# Design review: a minibinder against ribosomal protein uL18

The target was the bacterial large ribosomal subunit protein uL18.

Target sequence: MESSLYKKTSGKARRALRVRKALKGCSLKPRLSVVKTNKHVYVQLIDDVEGKTLASISTLAKVAKTSGLTRKNQDNAKALGIKIAELGKGLQVDRVVFDRGAHKYHGVVAMVADGAREGGLQF

Starting binder sequence: DRRLRAVFAAMKNLDNLSPEQVFQVFNDIQILLYRPLSRRDKRRIRRFQRRVLRRMERLADEEDFDQYFPVQ

Predicted starting complex, target first:
Amino acid sequence: MESSLYKKTSGKARRALRVRKALKGCSLKPRLSVVKTNKHVYVQLIDDVEGKTLASISTLAKVAKTSGLTRKNQDNAKALGIKIAELGKGLQVDRVVFDRGAHKYHGVVAMVADGAREGGLQF
Amino acid sequence: DRRLRAVFAAMKNLDNLSPEQVFQVFNDIQILLYRPLSRRDKRRIRRFQRRVLRRMERLADEEDFDQYFPVQ
């Protein structure tokens, strides 16, 4: 997966069969939205053209509570970023628009972005 | 605008919505806030979002609210 970068020399999808740039006309970039409260973090991939949430993850789930992934902190935020990137890859999403909303790009919000990049999303 | 009307209707009826409906309202809010809206409507929706988030937190404490893991 990592070694496919060598082929990026033209503006069109020569490797149309490959995930990174394969889907001509499917170049829509979903919005990676982060919302945080004092206790929790909510991360979504949103298609604003069709008005749909494509994927969603948060620290609210009961299973996350039993696994210790329930607190808003930087490690948990990074884990959510990695997981939303995995969900995005399953939907053949490569590129996103990062939406920090009204939050500054630091702390928990930055860690979600870092995790999403480690998981393979480009923005 | 059908989505906007649905969210305004949910403002009157939040406590009666199922957990799935509450989550859908949260998703709709995220879509609406990224679109052009009047300042008044944005304020109303941002205020409502805080109520929705509190409702979600209470539901998570009382029920399995499985939004952390991807659905297979």

All structures and outcomes here were computed, and none was tested experimentally.

## 1. Q30H

The predicted binding call for Q30H was a large loss, so the starting design remained the reference. Binder Q30, in helix 2, had hydrogen-bonded to target S33 and, through its backbone, to R31, while resting against Q44. The mutant could not be placed reliably, suggesting that a rigid ring suited this patch of strands less than a flexible amide.

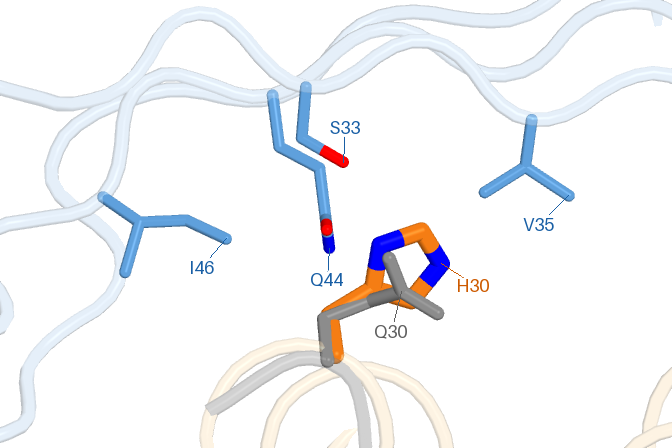
Q30H laid onto the earlier pose, with the old side chain gray, the new one orange, and target S33, V35, Q44 and I46 blue. In every panel, a dashed line is a polar contact in that particular model; only those that persist from model to model count as bonds in the text.

## 2. D64L

The D64L mutant's predicted affinity rose above the reference, and it was carried forward. Binder loop residue D64 had grazed target K62, whereas leucine found no lasting partner. The pose shifted, however: binder Q30 gained a hydrogen bond to target Q44, and binder E57 gained one to target Y42 plus contact with L60. The benefit was probably indirect.

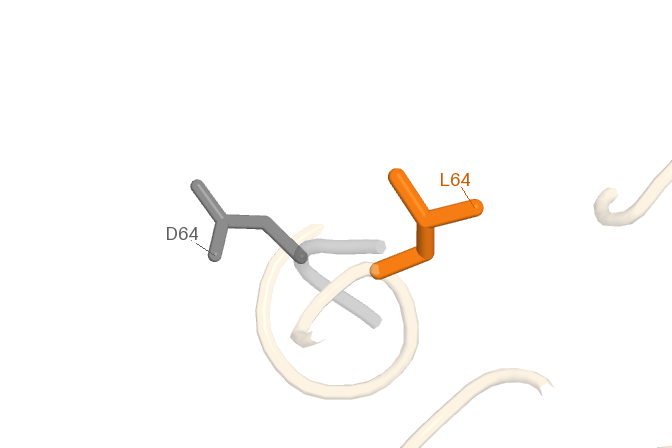
D64L, with the old binder laid onto the new pose.

## 3. Q49R

For modelled binding, Q49R was beneficial, and it joined the reference. Both side chains, in helix 3, only brushed target V35. Elsewhere, binder R3, N27 and I31 gained contacts with target G51, T53 and K52, respectively. These may have outweighed the loss of binder Y34's contact with target D99 and binder D66's salt bridge to target K65.

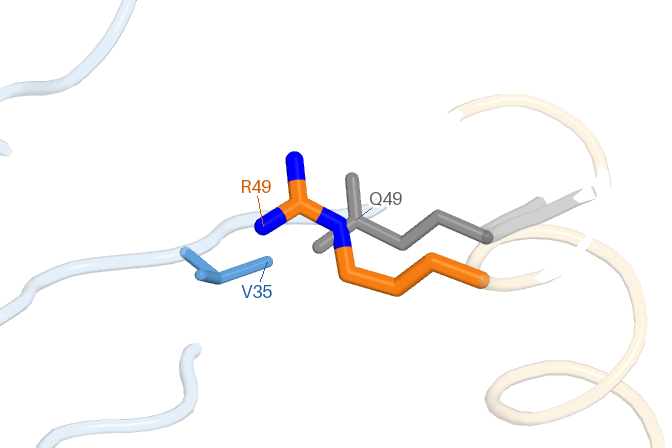
Q49R beside target V35.

## 4. L53F/D66E

Swapping in L53F/D66E was predicted to leave a much weaker binder, and the pair was dropped. In helix 3, phenylalanine kept leucine's contacts with target T37 and Y42 and added H40 and L60. Binder loop position 66 stayed against target K62. Binder F26 gained target V35, but the contacts just acquired along target G51 to T53 disappeared. The larger ring may have levered that edge away, though neither mutation was tested alone.

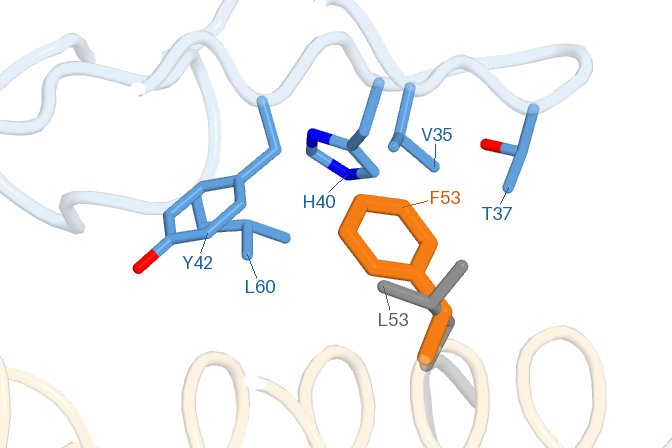
L53F among target V35, T37, H40, Y42 and L60.

## 5. Q30Y

Binding-wise, the Q30Y mutant was severely impaired in the prediction and was discarded. Binder Q30 had hydrogen-bonded to target R31, S33 and Q44, while tyrosine gave no trustworthy pose. As with histidine, a ring apparently could not replace the slender amide, despite having a polar group of its own.

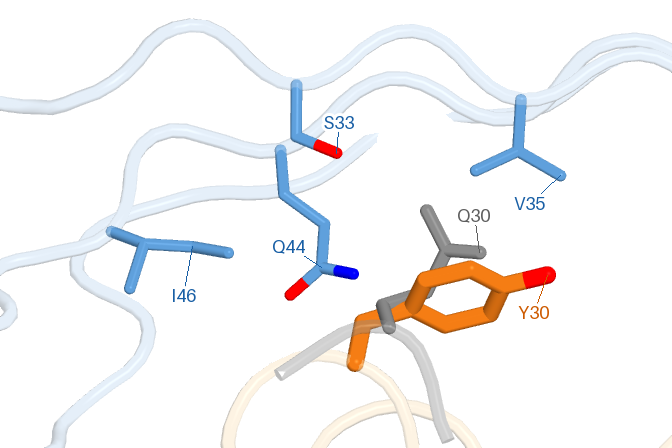
Q30Y near target S33, V35, Q44 and I46.

## 6. F23V/I31M

For predicted binding, F23V/I31M was strongly detrimental, and the reference stood. In helix 2, valine lost phenylalanine's faint contact with target S56, while methionine kept isoleucine's contacts with target G51 and K52 and added I46. Binder F26 and N27 came away from target Y42 and T53, respectively. Either mutation could have unsettled the helix on the strands.

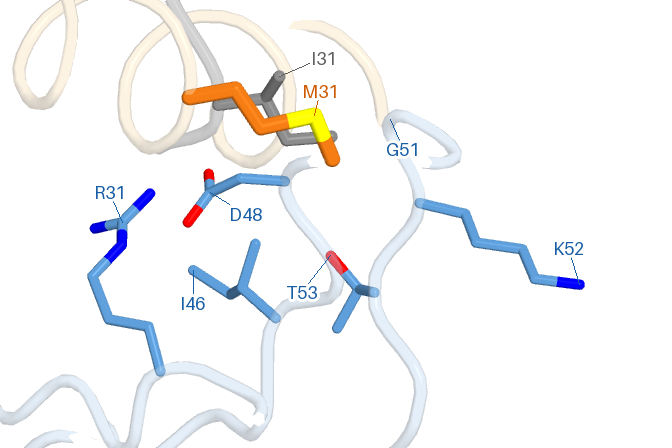
I31M near target I46, G51, K52 and T53.

## 7. P36Y

The computed binding call for P36Y was no real change, so proline stayed. Neither residue at this binder loop position engaged the target consistently, which probably left the added ring little to contribute.

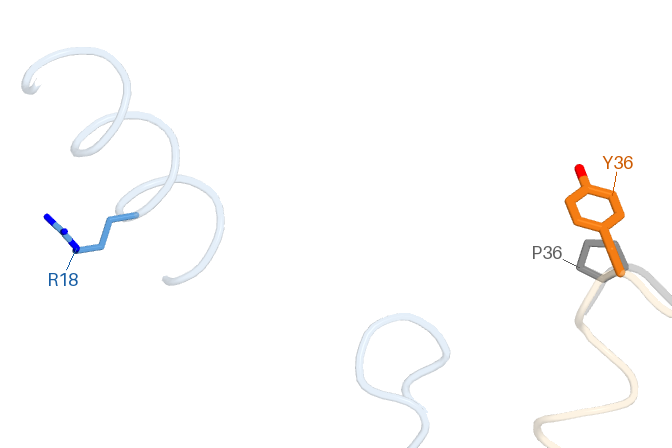
P36Y with target R18.

## 8. E57G

The E57G mutant's expected affinity sank far below the reference, which was retained. From helix 3, binder E57 had hydrogen-bonded to target T37 and Y42 and lain against H40 and L60. Glycine merely skimmed target Y42 and L60. Losing the side chain likely removed an anchor, and glycine may also have loosened the helix.

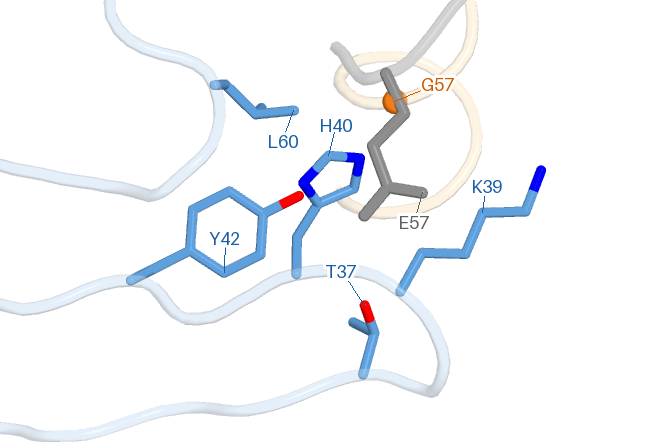
E57G facing target T37, K39, H40, Y42 and L60.

## 9. Q72R

For modelled binding, Q72R was inconsequential, and it was not kept. The binder's last residue traded a glancing contact with target L87 for a hydrogen bond to the backbone of target T53. Binder E57 gained packing against target Y42, while binder A60 lost target L60. A bond from a presumably mobile tail may have been worth little.

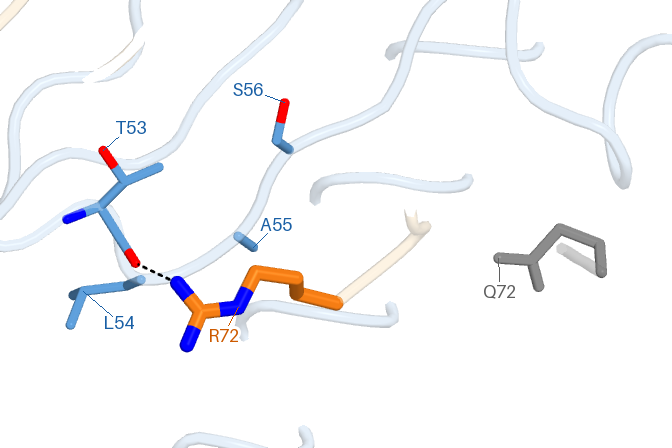
Q72R near target T53 to S56, with the old binder laid onto the new pose.

## 10. D1S/Y34N

Swapping in D1S/Y34N was predicted to give a stronger binder, which became the reference. Binder position 1 had no regular partner before or after. In helix 2, asparagine preserved tyrosine's contacts with target R31 and D48 and added a hydrogen bond to D48. Pairing an amide with that carboxylate plausibly helped, although the effect of D1S was not separated out.

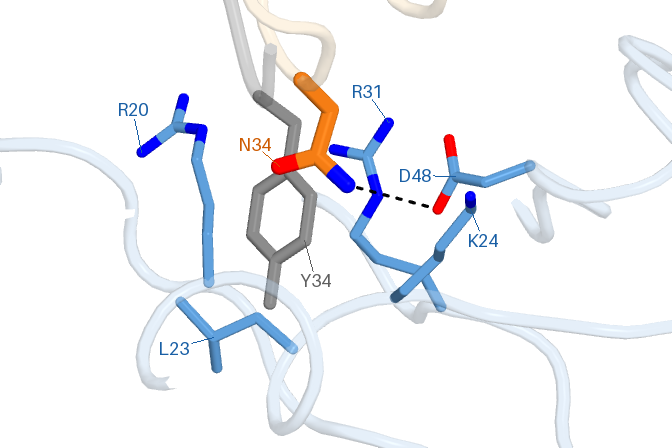
Y34N near target R20, L23, K24, R31 and D48.

## 11. F23Q/N34W

Binding-wise, the F23Q/N34W mutant was improved in the prediction, and both mutations were adopted. Binder W34 kept contact with target R31 and D48, reached V97 and D99, and hydrogen-bonded to D99 instead of D48. An indole's broad face and NH donor may have suited this mixed surface. Binder position 23 went from resting on target S56 to brushing Q44 and S56, and binder V71 lost target L87. Tryptophan seemed the likelier contributor but was not isolated.

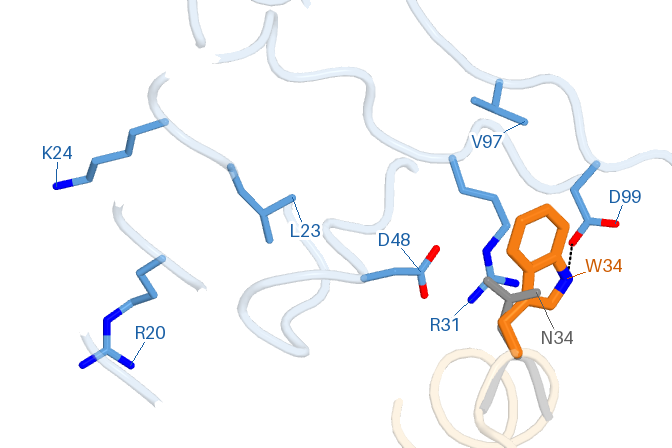
N34W near target R31, D48, V97 and D99.

## 12. Y68E

For computed binding, Y68E was neutral, and tyrosine remained. This binder loop residue had only grazed target K62, and glutamate formed no persistent contact despite its complementary charge.

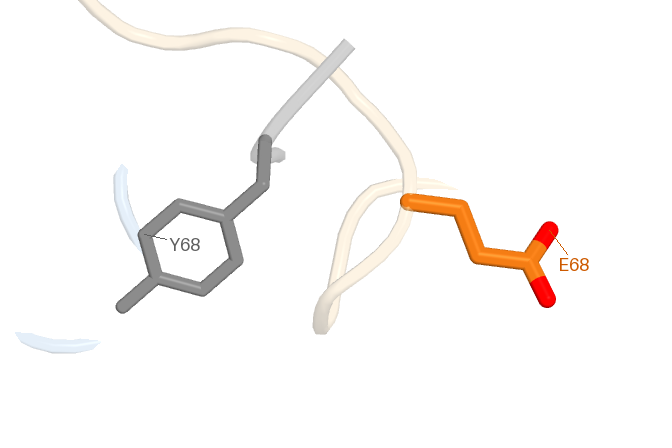
Y68E, with the old binder laid onto the new pose.

## 13. D61E/Y68L

The predicted binding call for D61E/Y68L was essentially no change, leaving the reference in place. The pose shifted, and binder position 61 in helix 3, previously unengaged, formed a salt bridge with target K39. Binder position 68 lost its light contact with target K62. The bridge brought no evident net gain, perhaps because water competes well for exposed charges.

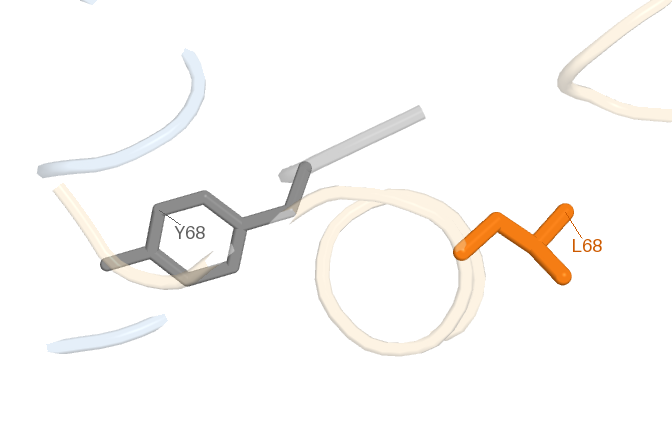
Y68L, with the old binder laid onto the new pose.

## 14. Q67M

The Q67M mutant's modelled affinity stayed about level with the reference, and it was set aside. Glutamine in this binder loop had no stable partner, and methionine only just reached target A61, probably burying too little surface to matter.

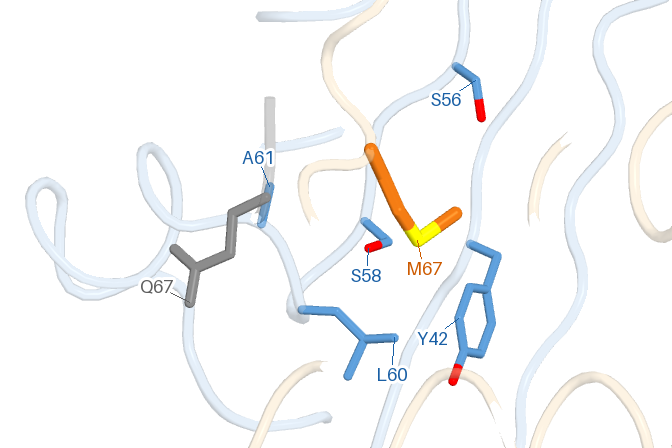
Q67M near target S58, L60 and A61, with the old binder laid onto the new pose.

## 15. M56Q/A60S

For predicted binding, M56Q/A60S was inconsequential, and neither mutation was kept. In helix 3, binder M56's packing against target L60 gave way to glutamine's slight contacts with target Y42 and L60. Binder position 60 skimmed target L60 either way, and binder Q30 gained target I46. This edge apparently tolerated polar side chains.

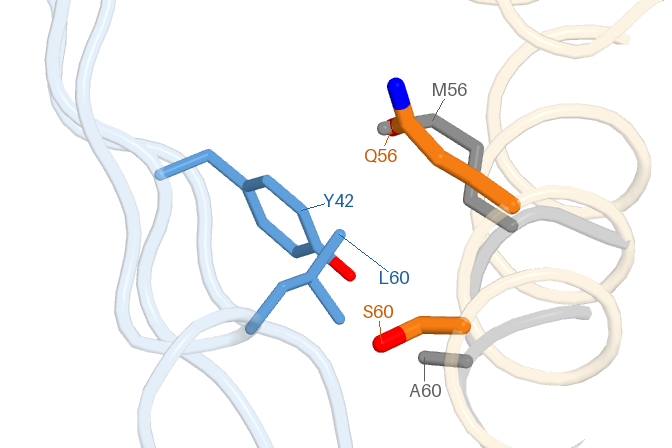
M56Q/A60S beside target Y42 and L60.

## 16. F26E

Swapping in F26E was expected to leave a far weaker binder, so phenylalanine stayed. From helix 2, binder F26 had lain against target Y42 and Q44, whereas the mutant had no dependable pose. Glutamate probably removed aromatic packing while bringing a charge into a site that would shield it from water.

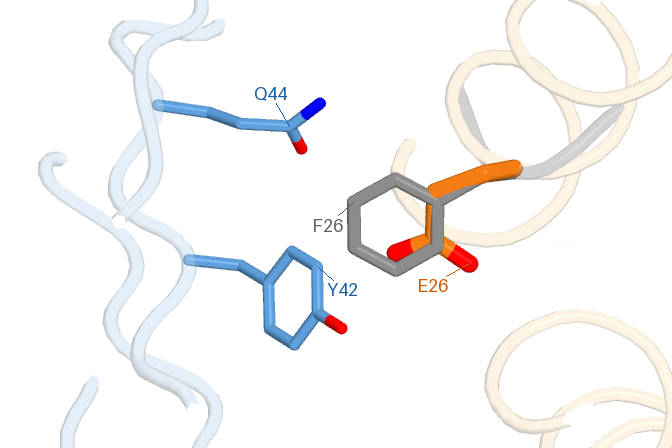
F26E laid onto the earlier pose, beside target Y42 and Q44.

## 17. I31Y/E57T

Binding-wise, the I31Y/E57T mutant was computed to be impaired and was dropped. Binder Y31 kept target G51 but exchanged K52 for D48. Binder T57 lost the hydrogen bonds to target T37 and Y42, only brushing H40, Y42 and L60. Binder R35 switched from bonding with target D48's backbone to a salt bridge with that residue. Threonine's short reach was a plausible cause, though I31Y may have contributed.

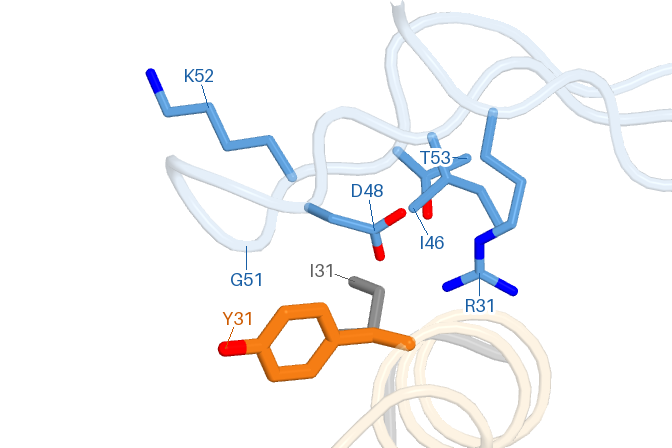
I31Y near target I46, D48, G51 and K52.

## 18. Q67H

For modelled binding, Q67H was neutral, and the reference held. Neither glutamine nor histidine settled against the target, again suggesting that this binder loop position mattered little.

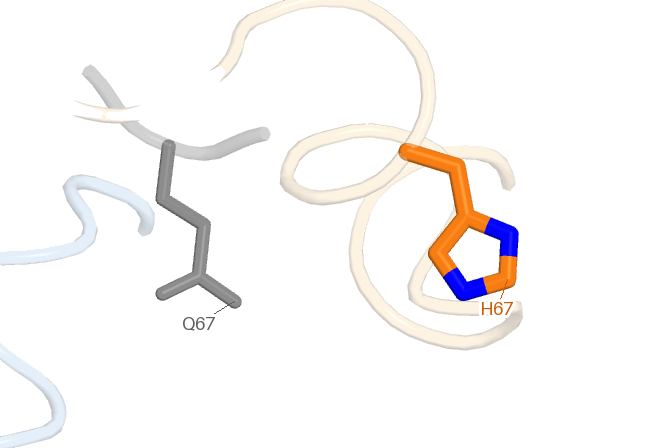
Q67H, with the old binder laid onto the new pose.

## 19. E57Q

The predicted binding call for E57Q was a loss, so glutamate was retained. Binder Q57 still lay against target H40 and L60 but lost its hydrogen bonds and packing with T37 and Y42. Binder R35 also lost its bond to target D48's backbone. Since the two side chains are similar in size, the site apparently favored a carboxylate's two acceptor oxygens.

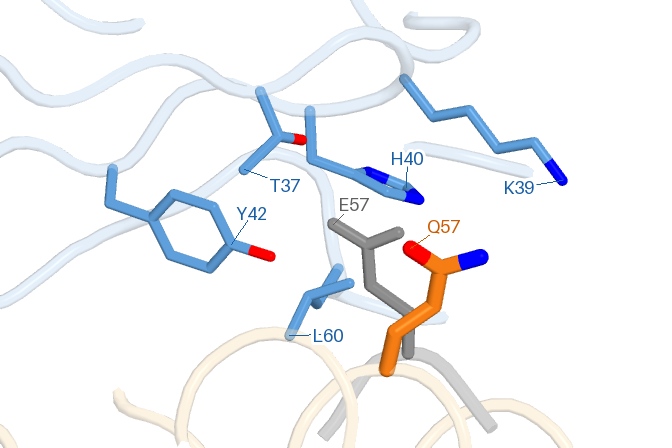
E57Q facing target T37, K39, H40, Y42 and L60.

## The resulting design and what the target favored

The best design was mutant 11, carrying D1S/F23Q/Y34W/Q49R/D64L relative to the start. It was predicted to bind far better than the starting design, with a confidently modelled interface.

Final sequence: SRRLRAVFAAMKNLDNLSPEQVQQVFNDIQILLWRPLSRRDKRRIRRFRRRVLRRMERLADEELFDQYFPVQ

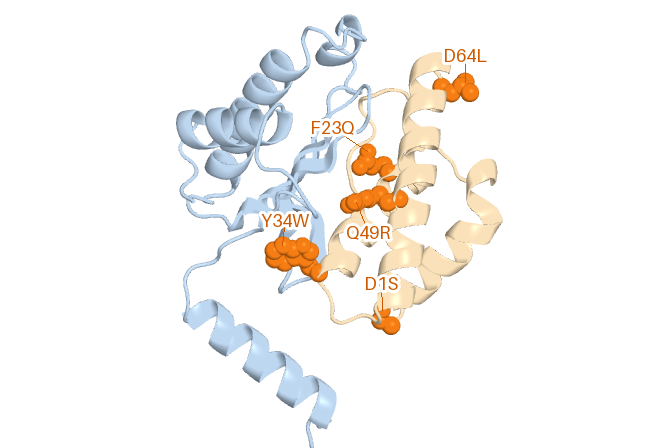
The final complex, with the target pale blue, the binder pale orange, and side chains that differ from the start as orange spheres.

The predictions favored an interface carried by binder helices 2 and 3. In helix 2, they favored aromatic F26 against target Y42 and Q44, and the slim amide of Q30 at target S33. Position 34 did best as tryptophan, covering target R31, D48 and V97 and bonding to D99, though it arrived with F23Q. Binder N27 bonded to target Q44, while binder I31 covered target G51 and K52; both paired mutants that enlarged I31 fared worse. Binder R3 and R35 added bonds to the target backbone.

In helix 3, the predictions favored glutamate at 57, bonding to target T37 and Y42, with leucine at 53 and arginine at 49 nearby. In the following loop they preferred leucine to aspartate at 64, while changes at binder positions 36, 67, 68 and 72 offered little. They argued against rings at 30, a negative charge at 26, shortening or neutralizing E57 and, less certainly, extra bulk at 31 or 53.